# Mutating a minibinder against a fish galectin

Our target was a galectin from the Mormyridae, the elephantfishes, and the sequence used may represent just one domain of the protein.

Target sequence: MNLTMTGMPLKATKQLKITAIPNLDARRFMISVGHQENATALIFDVRFNHQGDLRVIILNSLRNGSYSTEKREKHFLFQEAKEFEITITFNREEFHVKIPDDYPVSFPNCFGDDQYSFIQVFGDINIKSFNIE

The site lay mainly along two strands, one at each end of the target chain, together with nearby loops. Facing it was a minibinder of 92 residues.

Starting design: QGLSPSINPENAETFALILSPPLELEDALRVAEEARRRFPGVEVEVDEEGEISATLRLPIINDEITVDFSEGIPKALYSFLKKVAKKYGLNQ

Here is the predicted structure of the unmutated complex.
Amino acid sequence: MNLTMTGMPLKATKQLKITAIPNLDARRFMISVGHQENATALIFDVRFNHQGDLRVIILNSLRNGSYSTEKREKHFLFQEAKEFEITITFNREEFHVKIPDDYPVSFPNCFGDDQYSFIQVFGDINIKSFNIE
Amino acid sequence: QGLSPSINPENAETFALILSPPLELEDALRVAEEARRRFPGVEVEVDEEGEISATLRLPIINDEITVDFSEGIPKALYSFLKKVAKKYGLNQ
């Protein structure tokens, strides 16, 4: 199941908070922030066990069908069946993602924009809340 | 604060819940008909491949938006789509 938000932009002055619980048999979930599906400034791909990747976070961007250089984050504190909160903020230079237990992960904002109106969440989680404040 | 039947588009946010992968088209159309009946304020569409999209409009309040899947229409719609996914053996 896929949750997609369009309309009100996520502005650099705001933060995106997602609260969810990974399934007991979770393999992967992903959060995307961008302009549209093929123009995504932040791909935040959390892999419990997916395509040979075990308990790693993959960050990337997608522009005109081309992926950038991925960043692999091995600090993985997500747990199956345990509620988590992710907080995403950004400026024109960087995205900042707080993962459990408030661990910071950064990724370049290669698009350099200060607002994004396409947000997508999908994968092996049960979403509890979605907030822009 | 009021969710009104005539929501002003300037003060509303749209969220879509998309059931993937697609169902067989006949099944998708039946599910969509039931969803429209249960959730008359929700815009439900089925594409030609059988992908169901259910869209909510929620007010933007104090330059903030929250979708809380523990109550109200968001809970009921999310639960309905999860039951459909289970019934048809989709990703859960």

The binder's first strand paired through backbone hydrogen bonds with the target's N2 to T6 stretch, while its fourth strand paired with the target's F130 and I132. Its second helix rested against the target's M1 and I127.

All structures here were computed, and every change in binding reflects how a prediction model rated the interface, with nothing measured. A script chose each mutation and applied it to the current lead, which at first was the starting design.

## Trial 1: L17M

We began in the binder's first strand, where L17 lay against the target's L3. With methionine there, predicted binding was about the same, and the starting design remained the current lead. The new side chain reached the target's M5 as well as L3, but the pose shifted and the binder's E13 lost its contacts with the target's G7 and M8. The gains and losses may have cancelled.

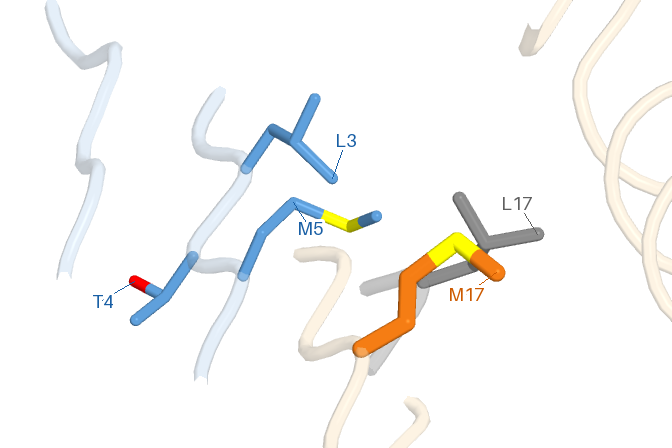
L17M near target L3, T4 and M5, with the old binder laid onto the new pose, the old side chain gray, the new one orange and target residues blue. Only one of the repeated predictions is pictured each time, with dashes for its possible hydrogen bonds; the text goes by what most predictions agree on, which may be fewer bonds.

## Trial 2: V67S

In the binder's fourth strand, V67 shared a backbone hydrogen bond with the target's F130. The serine variant was predicted to bind far worse and was dropped. It could not be placed reliably on the target, which left no contacts to inspect. Valine favors strands more than the small, polar serine does, so the mutation may have loosened the pairing.

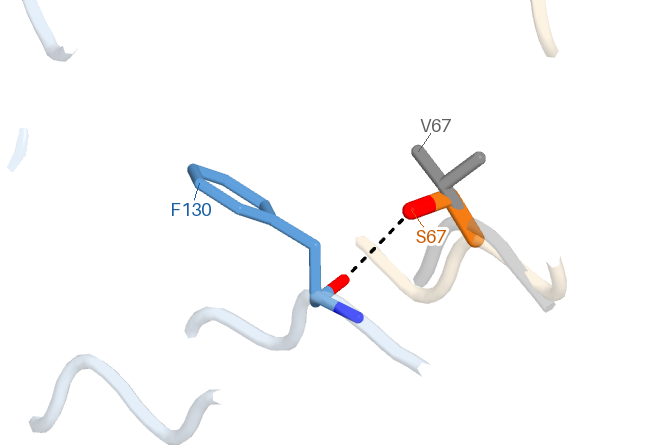
V67S beside target F130.

## Trial 3: F15W

Next, tryptophan replaced the binder's F15, a first-strand residue nestled against the target's L3, M5 and F130. This variant underperformed in silico and was set aside. Tryptophan touched the same residues, but the binder adopted a different pose. Perhaps the larger ring could fit this hydrophobic patch only by displacing its surroundings.

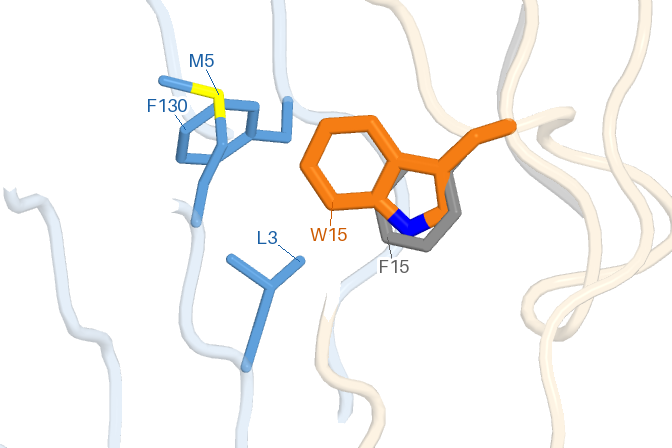
F15W with target L3, M5 and F130, the old binder laid onto the new pose.

## Trial 4: V67F

The binder's V67, paired through its backbone with the target's F130, now became phenylalanine. The result was a large predicted loss, so valine stayed. Again, no trustworthy pose emerged. Being hydrophobic was apparently not enough, and the position may have needed valine's compact, branched shape.

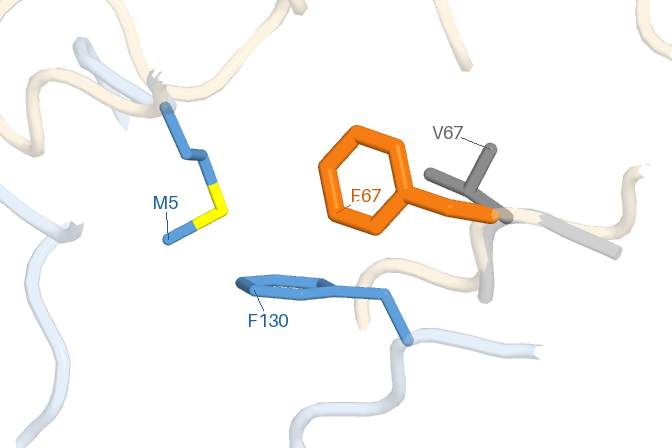
V67F with target M5 and F130, the variant laid onto the earlier design's pose.

## Trial 5: T66H

One place earlier in the fourth strand, the binder's T66 formed a hydrogen bond with the target's N131. Histidine here was predicted to bind better, and this variant became the current lead.

H66 kept that bond and also leaned against the target's E133. Nearby, the binder's D63 switched its salt bridge from the target's K14 to K11, and the binder's E64 lost its hydrogen bond to the target's N131. Histidine's polar ring probably helped by covering more surface while still hydrogen bonding, though the changed loop contacts may have contributed.

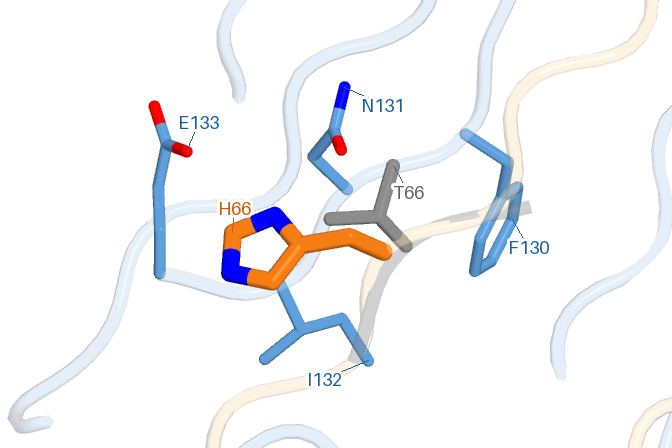
T66H alongside target F130, N131, I132 and E133.

## Trial 6: I18P

In the current lead, first-strand residue I18 rested on the target's T4 and shared a backbone hydrogen bond with it. Proline was predicted to destabilize the complex severely and was not kept. The model found no dependable arrangement for the two chains. Proline lacks an amide hydrogen and restricts the backbone, so it likely disrupted the strand pairing.

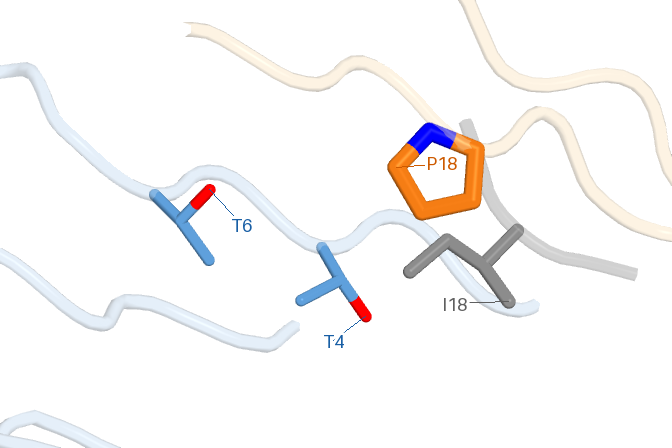
I18P near target T4 and T6.

## Trial 7: S20E

Further along that strand, the binder's S20 paired with the backbone of the target's N2. Glutamate left predicted binding essentially unchanged, and the current lead stood. E20 lay against N2 without the backbone bond. Either the new contact compensated, or pairing mattered less toward this end of the strand.

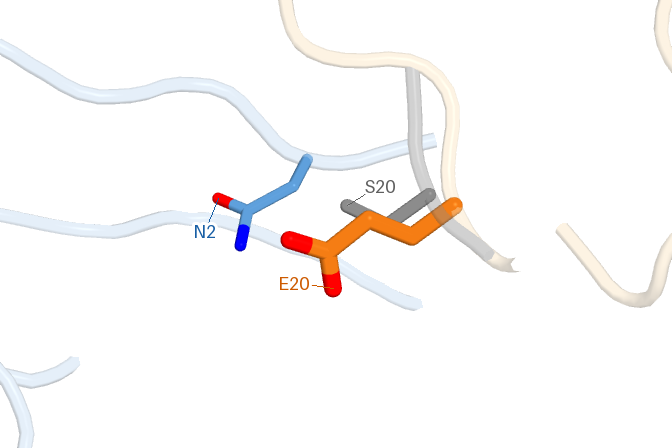
S20E beside target N2.

## Trial 8: N91S

The binder's N91, in the loop at its C-terminal end, only grazed the target's N2. The serine variant performed about equally in silico and was not carried forward. S91 just brushed the target's M1, and trading one marginal contact for another probably meant little.

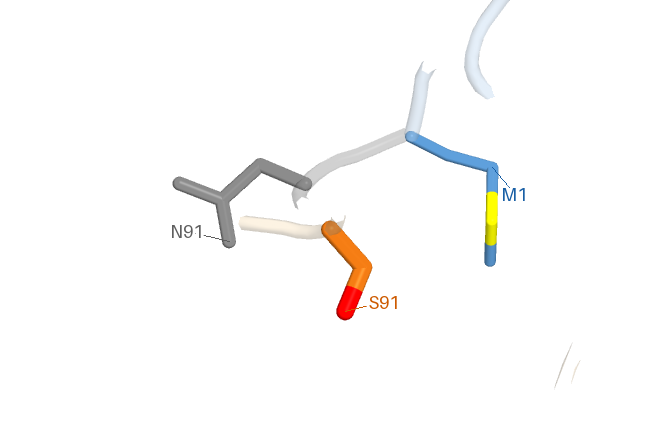
N91S near target M1.

## Trial 9: V67E

This trial put glutamate at the binder's V67, the backbone partner of the target's F130. The variant was a far poorer predicted binder and was discarded. The backbone bond survived, although the binder's D63 no longer packed against the target's K11. Those contacts hardly explained so large a drop. One possibility was that a flexible, charged side chain suited this partly hydrophobic setting badly.

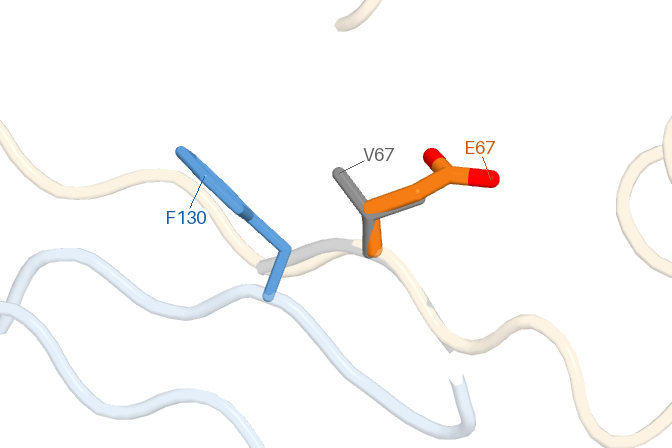
V67E next to target F130.

## Trial 10: V67Q

Then came glutamine at the binder's V67, again opposite the target's F130. It was predicted to bind worse, and valine was retained. The backbone bond held, and the binder's I65 even gained packing against the target's I132, so the contacts did not account for the loss. The milder penalty compared with glutamate suggested that charge had added to the cost of losing valine's shape and strand preference.

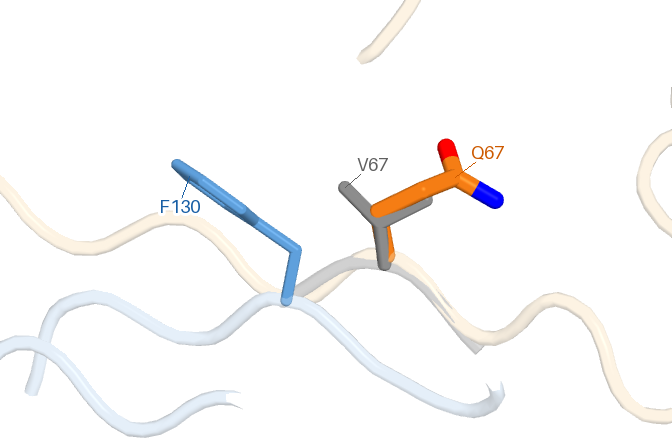
V67Q next to target F130.

## Trial 11: P21L

At the far end of the binder's first strand, P21 made only glancing contact with the target's M1. Leucine brought a large predicted gain, and the current lead now carried T66H+P21L.

L21 packed against M1. Elsewhere, the binder's L19 settled onto the target's L3, and the binder's I65 onto the target's F130 and I132, while some contacts disappeared, including that between binder F15 and target F130. Leucine plausibly offered methionine a better hydrophobic partner, and removing proline may also have freed the strand to lie more favorably. This one mutation could not separate the two effects.

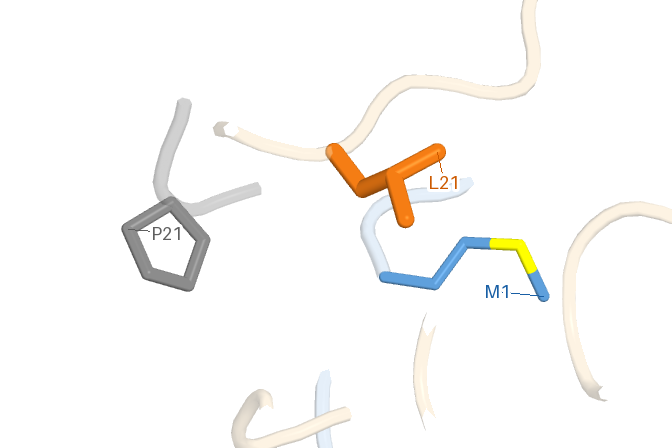
P21L beside target M1, with the old binder laid onto the new pose.

## Trial 12: D63P

In the loop before the fourth strand, the binder's D63 held a salt bridge with the target's K11. With proline there, the design underperformed badly in silico, so aspartate stayed. The bridge was gone, and P63 merely skimmed the target's M8 and K14. Losing a negative charge near the target's lysines was a likely cause, though proline may also have distorted the loop.

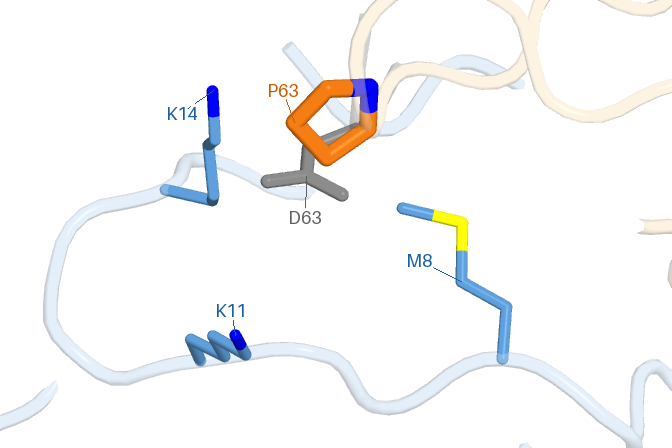
D63P with target M8, K11 and K14.

## Trial 13: D68Y

Tyrosine next replaced the binder's D68, a fourth-strand residue that scarcely reached the target's K128. There was no clear predicted gain or loss, and the current lead was unchanged. Y68 rested on the target's S129, but a ring against a small polar residue presumably added little.

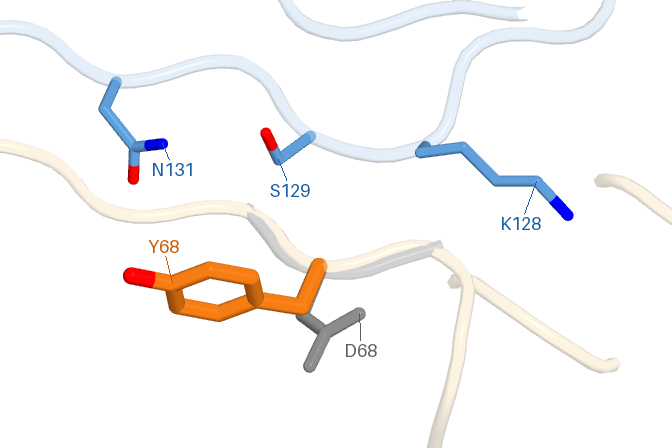
D68Y near target K128, S129 and N131.

## Trial 14: F69E

Just beyond the fourth strand, the binder's loop residue F69 touched the target's L3, I127 and K128, and paired with the backbone of K128. The glutamate variant was predicted to bind much worse and was rejected.

E69 kept the contacts with I127 and K128, and even formed a salt bridge to that lysine. However, it lost touch with L3, and the binder's H66 lost its hydrogen bond to the target's N131. The salt bridge probably could not repay the cost of placing a charge against hydrophobic residues.

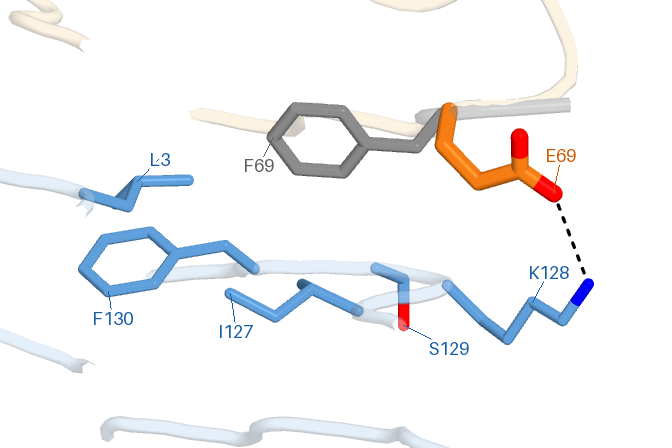
F69E among target L3, I127, K128, S129 and F130.

## Trial 15: A16K

Back in the first strand, the binder's A16 shared a backbone hydrogen bond with the target's T6. Lysine made neither a better nor a poorer predicted binder, and alanine remained. K16 preserved the bond and added no contacts, suggesting that this position worked through its backbone.

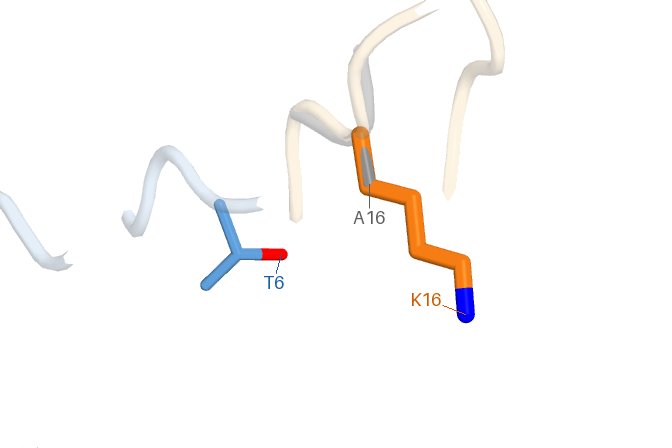
A16K beside target T6.

## Trial 16: E64L

The binder's loop residue E64 sat against the target's E133, bringing two acidic side chains together. Swapping in leucine was predicted to destabilize the complex, and the mutation was left behind. L64 still touched E133, but the binder's H66 no longer did, and the binder's I65 came away from the target's F130. Any relief from removing a like charge seemed to be outweighed by disturbing these neighbors.

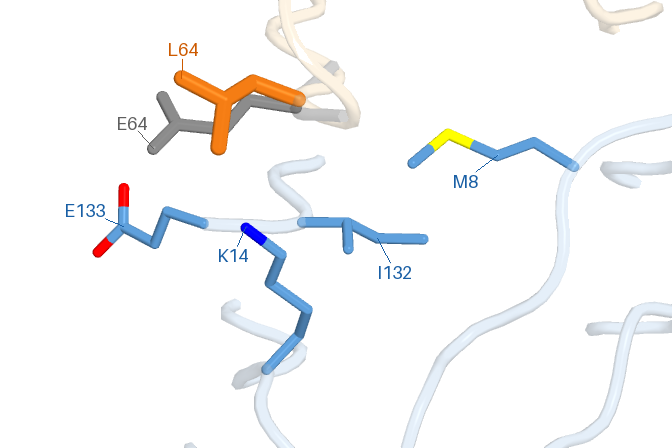
E64L with target M8, K14, I132 and E133.

## Trial 17: F69M

We returned to the binder's F69, with its contacts to the target's L3, I127 and K128, this time with methionine. The variant roughly matched the current lead in silico and did not replace it. M69 retained the packing on I127 and K128 and the backbone bond, but lost L3, while the binder's F15 and I18 gained contacts elsewhere. Since glutamate had also lost L3, its large penalty more likely came from its charge than from that missing contact.

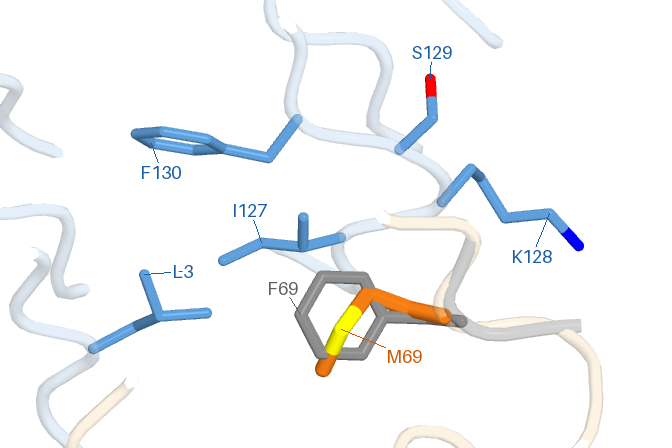
F69M among target L3, I127, K128, S129 and F130.

## Trial 18: N91I

In the current lead, the binder's N91 lay just within reach of the target's F122 and D124. Isoleucine made no appreciable difference to predicted binding and was not adopted. I91 had no consistent contact with the target. As with serine, the result suggested that this position was peripheral.

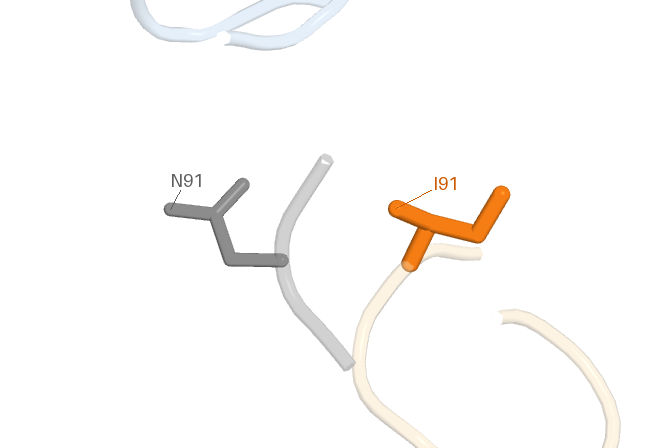
N91I with the old binder laid onto the new pose and no target residue close enough to draw.

## The final design

The best design overall carried T66H+P21L. It was predicted to bind far better than the starting design, and its interface was modelled with confidence.

Final sequence: QGLSPSINPENAETFALILSLPLELEDALRVAEEARRRFPGVEVEVDEEGEISATLRLPIINDEIHVDFSEGIPKALYSFLKKVAKKYGLNQ

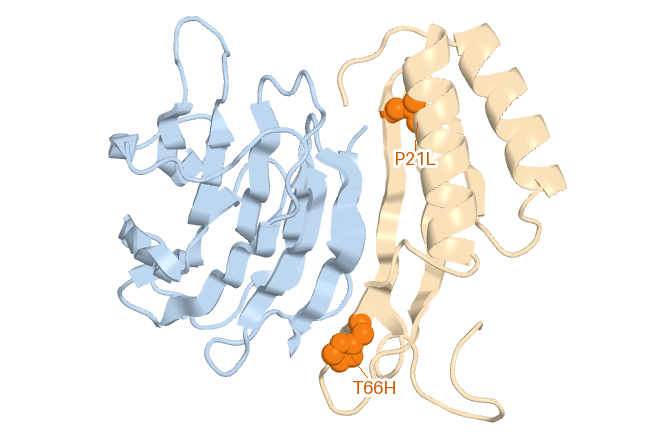
The whole final complex, with the target pale blue, the binder pale orange and the side chains changed by T66H+P21L as orange spheres.

## What this target wanted from a binder

The predictions favored backbone pairing along both target strands. Binder A16, I18 and S20 paired with target T6, T4 and N2, while binder I65, V67 and F69 paired with target I132, F130 and K128. At binder position 67, compact, strand-forming valine outperformed serine, phenylalanine, glutamate and glutamine in silico.

Around that framework, they favored hydrophobic side chains of suitable size. On the binder, that meant leucine at 21 against target M1, phenylalanine over tryptophan at 15, and phenylalanine or methionine at 69. Binder L17, L19, I60 and I65 covered the target's L3, M5, M8, F130 and I132, and the binder's Y78, L81 and K82 gathered around target M1, although of these only L17 was varied.

At the polar edge, the predictions favored histidine at binder position 66 against target N131 and E133, aspartate at 63 facing target K11, and glutamate over leucine at 64. Binder positions 16, 17, 20, 68 and 91 tolerated the substitutions tried without a clear benefit.

The changes to avoid, by these predictions, were proline in the paired strand at binder position 18 or in the loop at 63, the tested replacements for valine at 67, and a negative charge at 69, even with a target lysine there to meet it.